The starting design was a nanobody against the molybdopterin synthase sulfur carrier subunit from Candidatus Hadarchaeia, and it engaged the target with all three CDRs and part of its framework. Every structure and change in binding described here was computed, and none was checked by experiment.

Target sequence: MPKVKVKYYLTFKEITGKREEEIDLNGEGTVDELLKLLIKKYGKRFESSILDENKQLSPYIRILVNEKETDTKAKLGENDVVYILFPPSGGNEVR

Starting nanobody: QVQLQESGGGLVQAGGSLRLSCAASGNSDSLDVMGWYRQAPGKEREFVAAIIRRVTLGYADSVKGRFTISRDNAKNTVYLQMNSLKPEDTAVYYCASGFGDYWGQGTQVTVSS

With each chain numbered sequentially, the binder's Phe99 lay against the target's Tyr9, Leu10, Leu85 and Pro88, and its Val33, Phe47, Ile52 and Val55 extended this hydrophobic contact. Salt bridges joined binder Asp32 to target Lys7, binder Asp101 to target Lys13 and Arg19, and binder Arg53 and Arg54 to target Glu67. Each trial mutated the parent, meaning the best design up to that point.

In trial 1, arginine 54 to lysine with glycine 98 to proline made predicted binding worse. Position 54 in CDR2 lost its salt bridge to target Glu67, while Pro98 in CDR3 met target Val94. The nanobody shifted, gaining contacts with the target's Asn92 and Val94 but losing hydrogen bonds to Lys7 and Tyr83 and packing against Leu85. Neither mutation could be blamed alone.

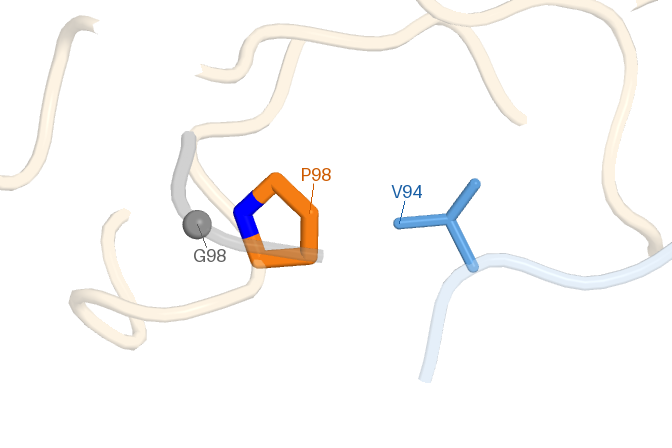
Glycine 98 to proline near target Val94, with the old binder laid onto the new pose, the old residue gray, the new orange and the target blue. Dashes in these pictures mark polar contacts in a single prediction; the text goes by what most predictions agree on, which may be fewer bonds.

Trial 2 tried tyrosine 102 to aspartate, and modelled binding held about steady. This CDR3 tyrosine had only grazed target Arg19, and the aspartate found no lasting partner despite its complementary charge.

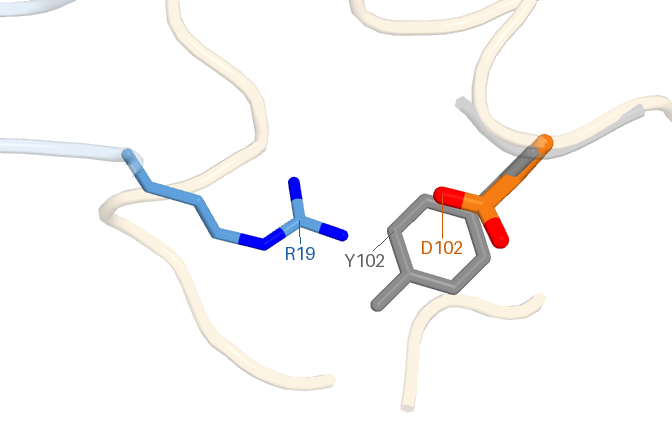
Tyrosine 102 to aspartate, with target Arg19.

Trial 3 evaluated phenylalanine 99 to leucine, giving a binder predicted to be looser than the parent. Leucine kept the target's Leu10 and Pro88 but let go of Tyr9 and Leu85, suggesting that it took the broad aromatic ring to span this patch.

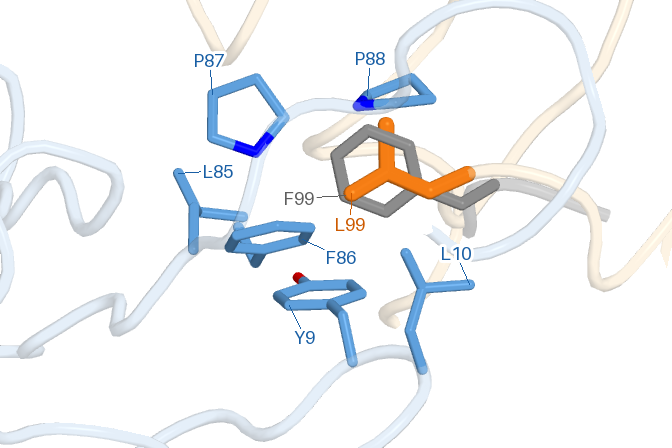
Phenylalanine 99 to leucine among target Tyr9, Leu10, Leu85 and Pro88.

In trial 4, phenylalanine 99 to isoleucine made computed binding far worse. Isoleucine held only the target's Tyr9 and Leu10. The pose also moved, breaking binder Asp29's backbone hydrogen bond to target Lys7 and binder Arg53's packing against target Tyr83. A smaller side chain, branched near the backbone, probably seated CDR3 poorly.

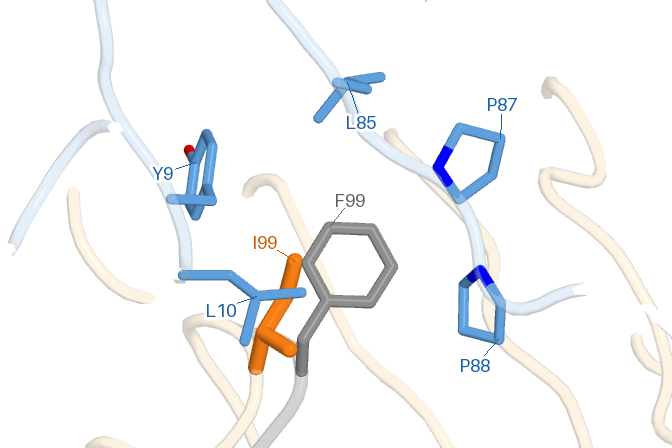
Phenylalanine 99 to isoleucine among target Tyr9, Leu10, Leu85 and Pro88.

Trial 5 tried aspartate 32 to asparagine, and modelled binding dropped sharply. This CDR1 aspartate had paired with target Lys7 and both hydrogen-bonded to and rested against target Tyr83. The neutral amide only brushed them, and binder Asp29's backbone bond to Lys7 went too. Since the two side chains are similar in shape, the charge was probably what mattered.

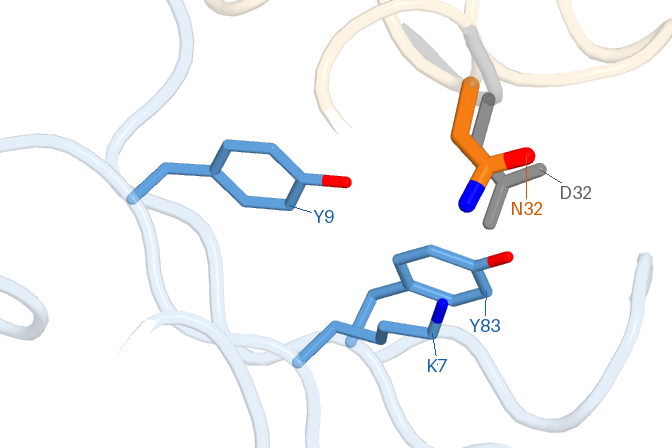
Aspartate 32 to asparagine, with target Lys7, Tyr9 and Tyr83.

Trial 6 evaluated tyrosine 102 to histidine, and the result was predicted to bind about as tightly as the parent. Histidine made no stable contact, again suggesting that this position contributed little. Elsewhere, binder Thr56 gained a backbone hydrogen bond to target Arg62, while binder Asp29 traded its bond to target Lys7 for packing.

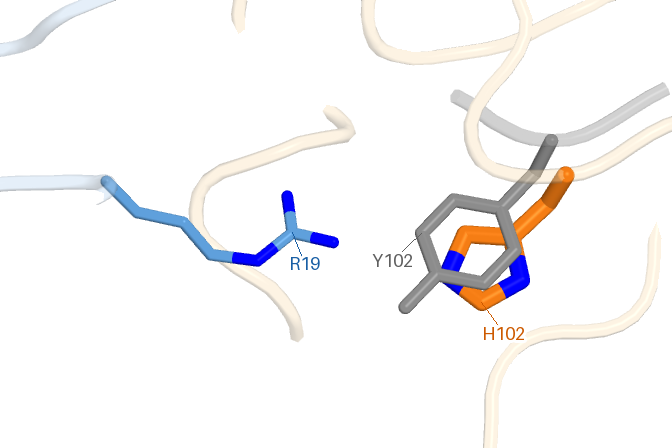
Tyrosine 102 to histidine, with target Arg19.

In trial 7, arginine 54 to tryptophan weakened predicted binding. The indole lay against target Glu67 in place of the salt bridge, and binder Arg53 stopped packing against target Tyr83. A bulky neutral ring was apparently a poor substitute for that charge pair.

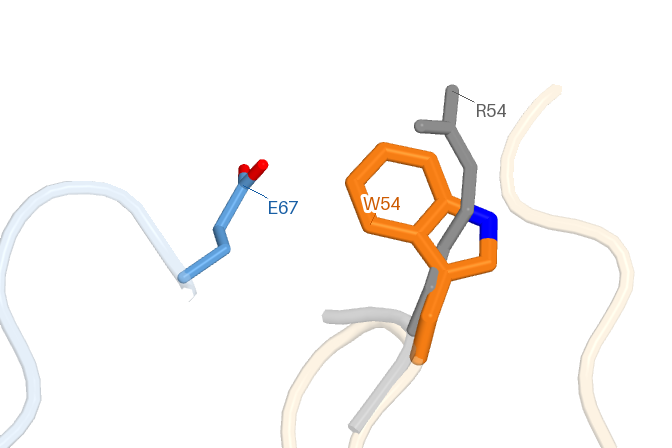
Arginine 54 to tryptophan, with target Glu67.

Trial 8 tried aspartate 29 to arginine, and computed binding hardly changed. The backbone bond to target Lys7 survived, and a like-charge approach to target Glu20 became a salt bridge. However, the arginine sat near the target's positive Lys5, so gain and penalty may have cancelled.

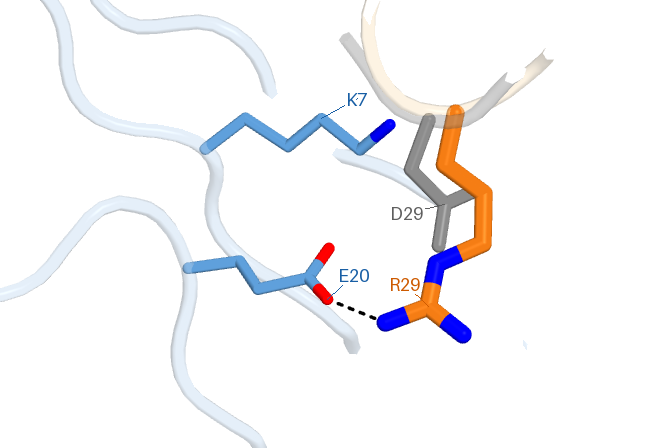
Aspartate 29 to arginine, with target Lys7 and Glu20.

In trial 9, glycine 58 to asparagine improved predicted binding. Glycine had made no lasting contact, whereas asparagine hydrogen-bonded to the backbone of target Pro88. Binder Thr56 also gained a backbone bond to target Arg62, and binder Leu57 settled against target Pro87. This firmer seating of CDR2 seemed to outweigh the loss of binder Asp29's bond to target Lys7. The variant became the parent.

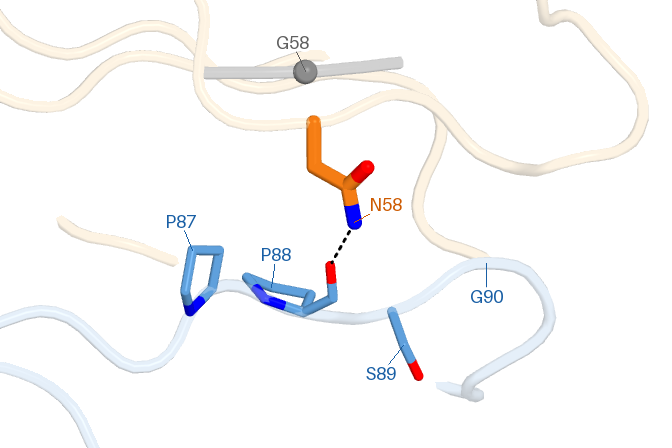
Glycine 58 to asparagine, with target Pro87, Pro88, Ser89 and Gly90.

Trial 10 evaluated arginine 54 to lysine alone, and its expected binding roughly matched the new parent's. Here the arginine was already only skimming target Glu67, as was the lysine, so there was no salt bridge left to lose.

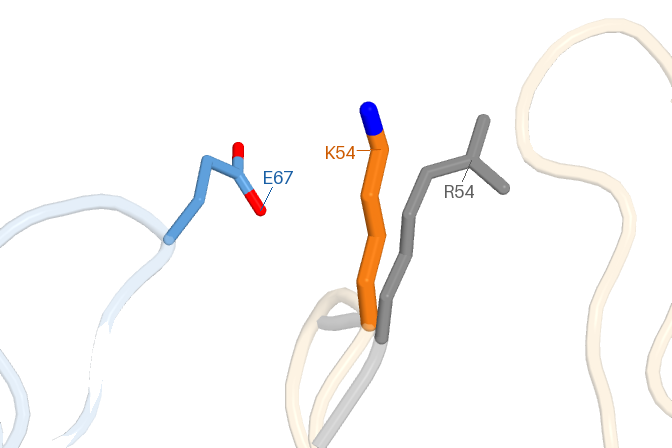
Arginine 54 to lysine, with target Glu67.

In trial 11, aspartate 29 to leucine with valine 33 to phenylalanine made predicted binding far worse. In the parent, Asp29 had lightly touched target Lys7 and Val33 had rested on target Tyr9. The variant could not be placed reliably on the target, so contacts could not explain the loss or assign it to either mutation.

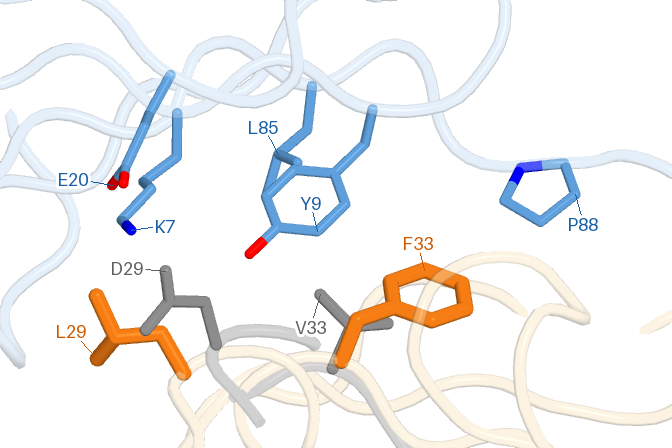
Aspartate 29 to leucine and valine 33 to phenylalanine, with target Lys7, Tyr9, Glu20, Leu85 and Pro88.

Trial 12 tried threonine 56 to isoleucine, and modelled binding stayed about level. Both residues made the same backbone hydrogen bond to target Arg62, which probably left the side chain free to vary.

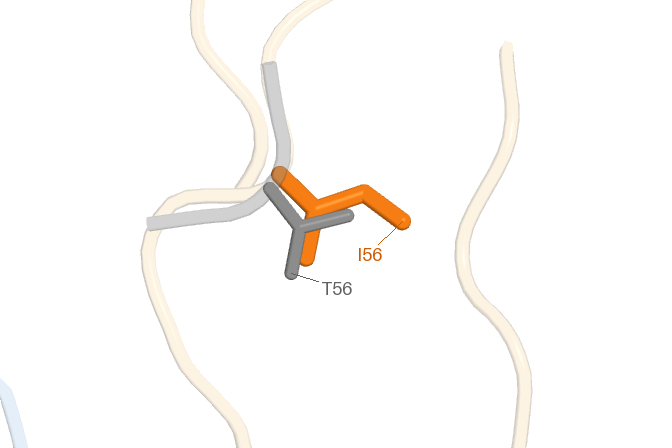
Threonine 56 to isoleucine, with no target residue near enough to be drawn.

Trial 13 evaluated valine 33 to isoleucine, giving a binder computed to be looser than the parent. Isoleucine still lay against target Tyr9, and binder Asp29 regained its bond to target Lys7, but binder Phe99 lost target Leu85. The extra carbon may have nudged that ring out of place.

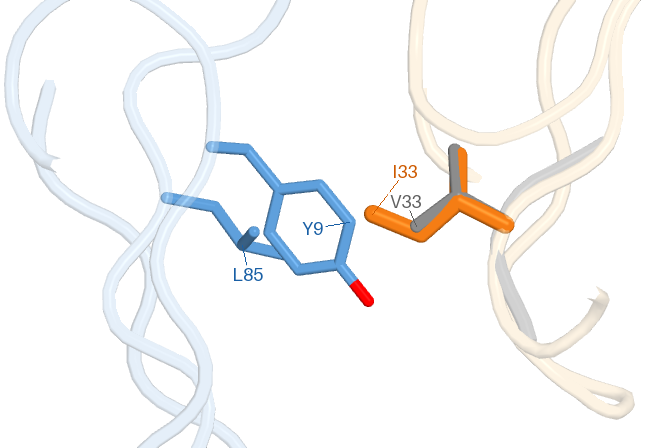
Valine 33 to isoleucine, with target Tyr9 and Leu85.

In trial 14, valine 55 to tryptophan greatly weakened predicted binding. Both side chains met target Leu64, and binder Phe99 even gained target Pro87, but binder Thr56 lost its backbone bond to target Arg62. The large ring may have disturbed CDR2, though the contacts only partly explained so large a drop.

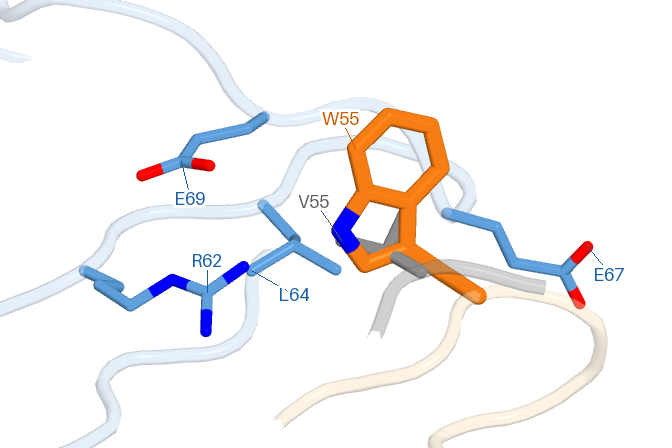
Valine 55 to tryptophan, with target Arg62, Leu64, Glu67 and Glu69.

Trial 15 tried serine 30 to leucine with arginine 54 to asparagine, and modelled binding rose. Leu30 in CDR1 just reached target Arg19, where serine had made no regular contact, and Asn54 gave up the arginine's faint touch on target Glu67. These small changes did not clearly explain the gain, and neither mutation was tested alone. Both were carried forward.

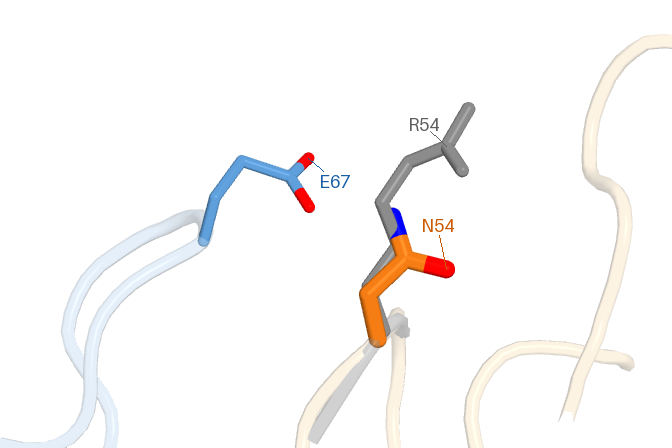
Arginine 54 to asparagine, with target Glu67.

Trial 16 evaluated arginine 53 to histidine, giving a binder predicted to be tighter than the parent. Histidine gave up the salt bridge to target Glu67 but still packed against it and target Tyr83, and it formed a hydrogen bond to Tyr83. Binder Leu57 also gained target Leu85. A compact polar ring apparently suited this spot better than a long charged chain, and the mutation was kept.

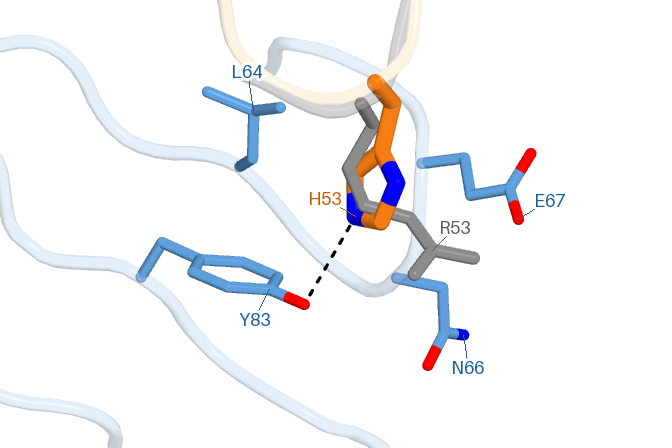
Arginine 53 to histidine, with target Leu64, Asn66, Glu67 and Tyr83.

The best design combined serine 30 to leucine, arginine 53 to histidine, arginine 54 to asparagine and glycine 58 to asparagine. It was predicted to bind far better than the starting design, with a confidently modelled interface.

Final nanobody: QVQLQESGGGLVQAGGSLRLSCAASGNSDLLDVMGWYRQAPGKEREFVAAIIHNVTLNYADSVKGRFTISRDNAKNTVYLQMNSLKPEDTAVYYCASGFGDYWGQGTQVTVSS

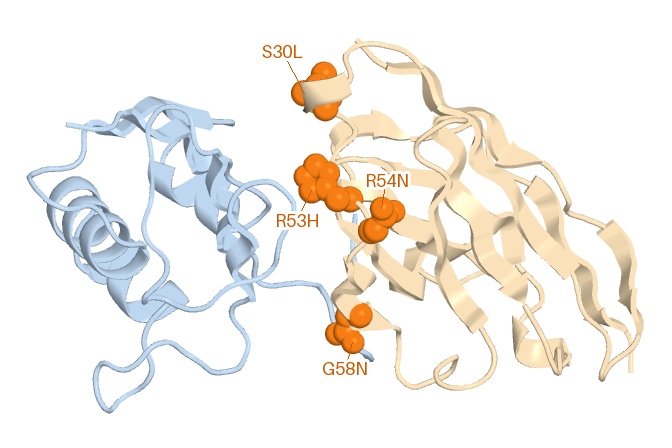
The whole final complex, with the target pale blue, the binder pale orange and the side chains that differ from the start as orange spheres.

Overall, the predictions favored a binder with an aromatic ring at 99 across the target's Tyr9, Leu10, Leu85 and Pro88, a negative charge at 32 facing target Lys7 and Tyr83, and small hydrophobic valines at 33 and 55. In CDR2 they favored compact hydrogen-bonding residues, with histidine at 53 against target Tyr83 and asparagine at 58 against the backbone of target Pro88. Binder Phe47, Ile52, Leu57 and Asp101 also carried the interface but were never varied.

Positions 29, 56 and 102 tolerated the single mutations tried, and 54 appeared not to need arginine once its salt bridge had lapsed. The changes to avoid, by these predictions, were swapping the ring at 99 for an aliphatic chain, neutralizing 32, adding bulk at 33 or 55, and placing tryptophan at 54.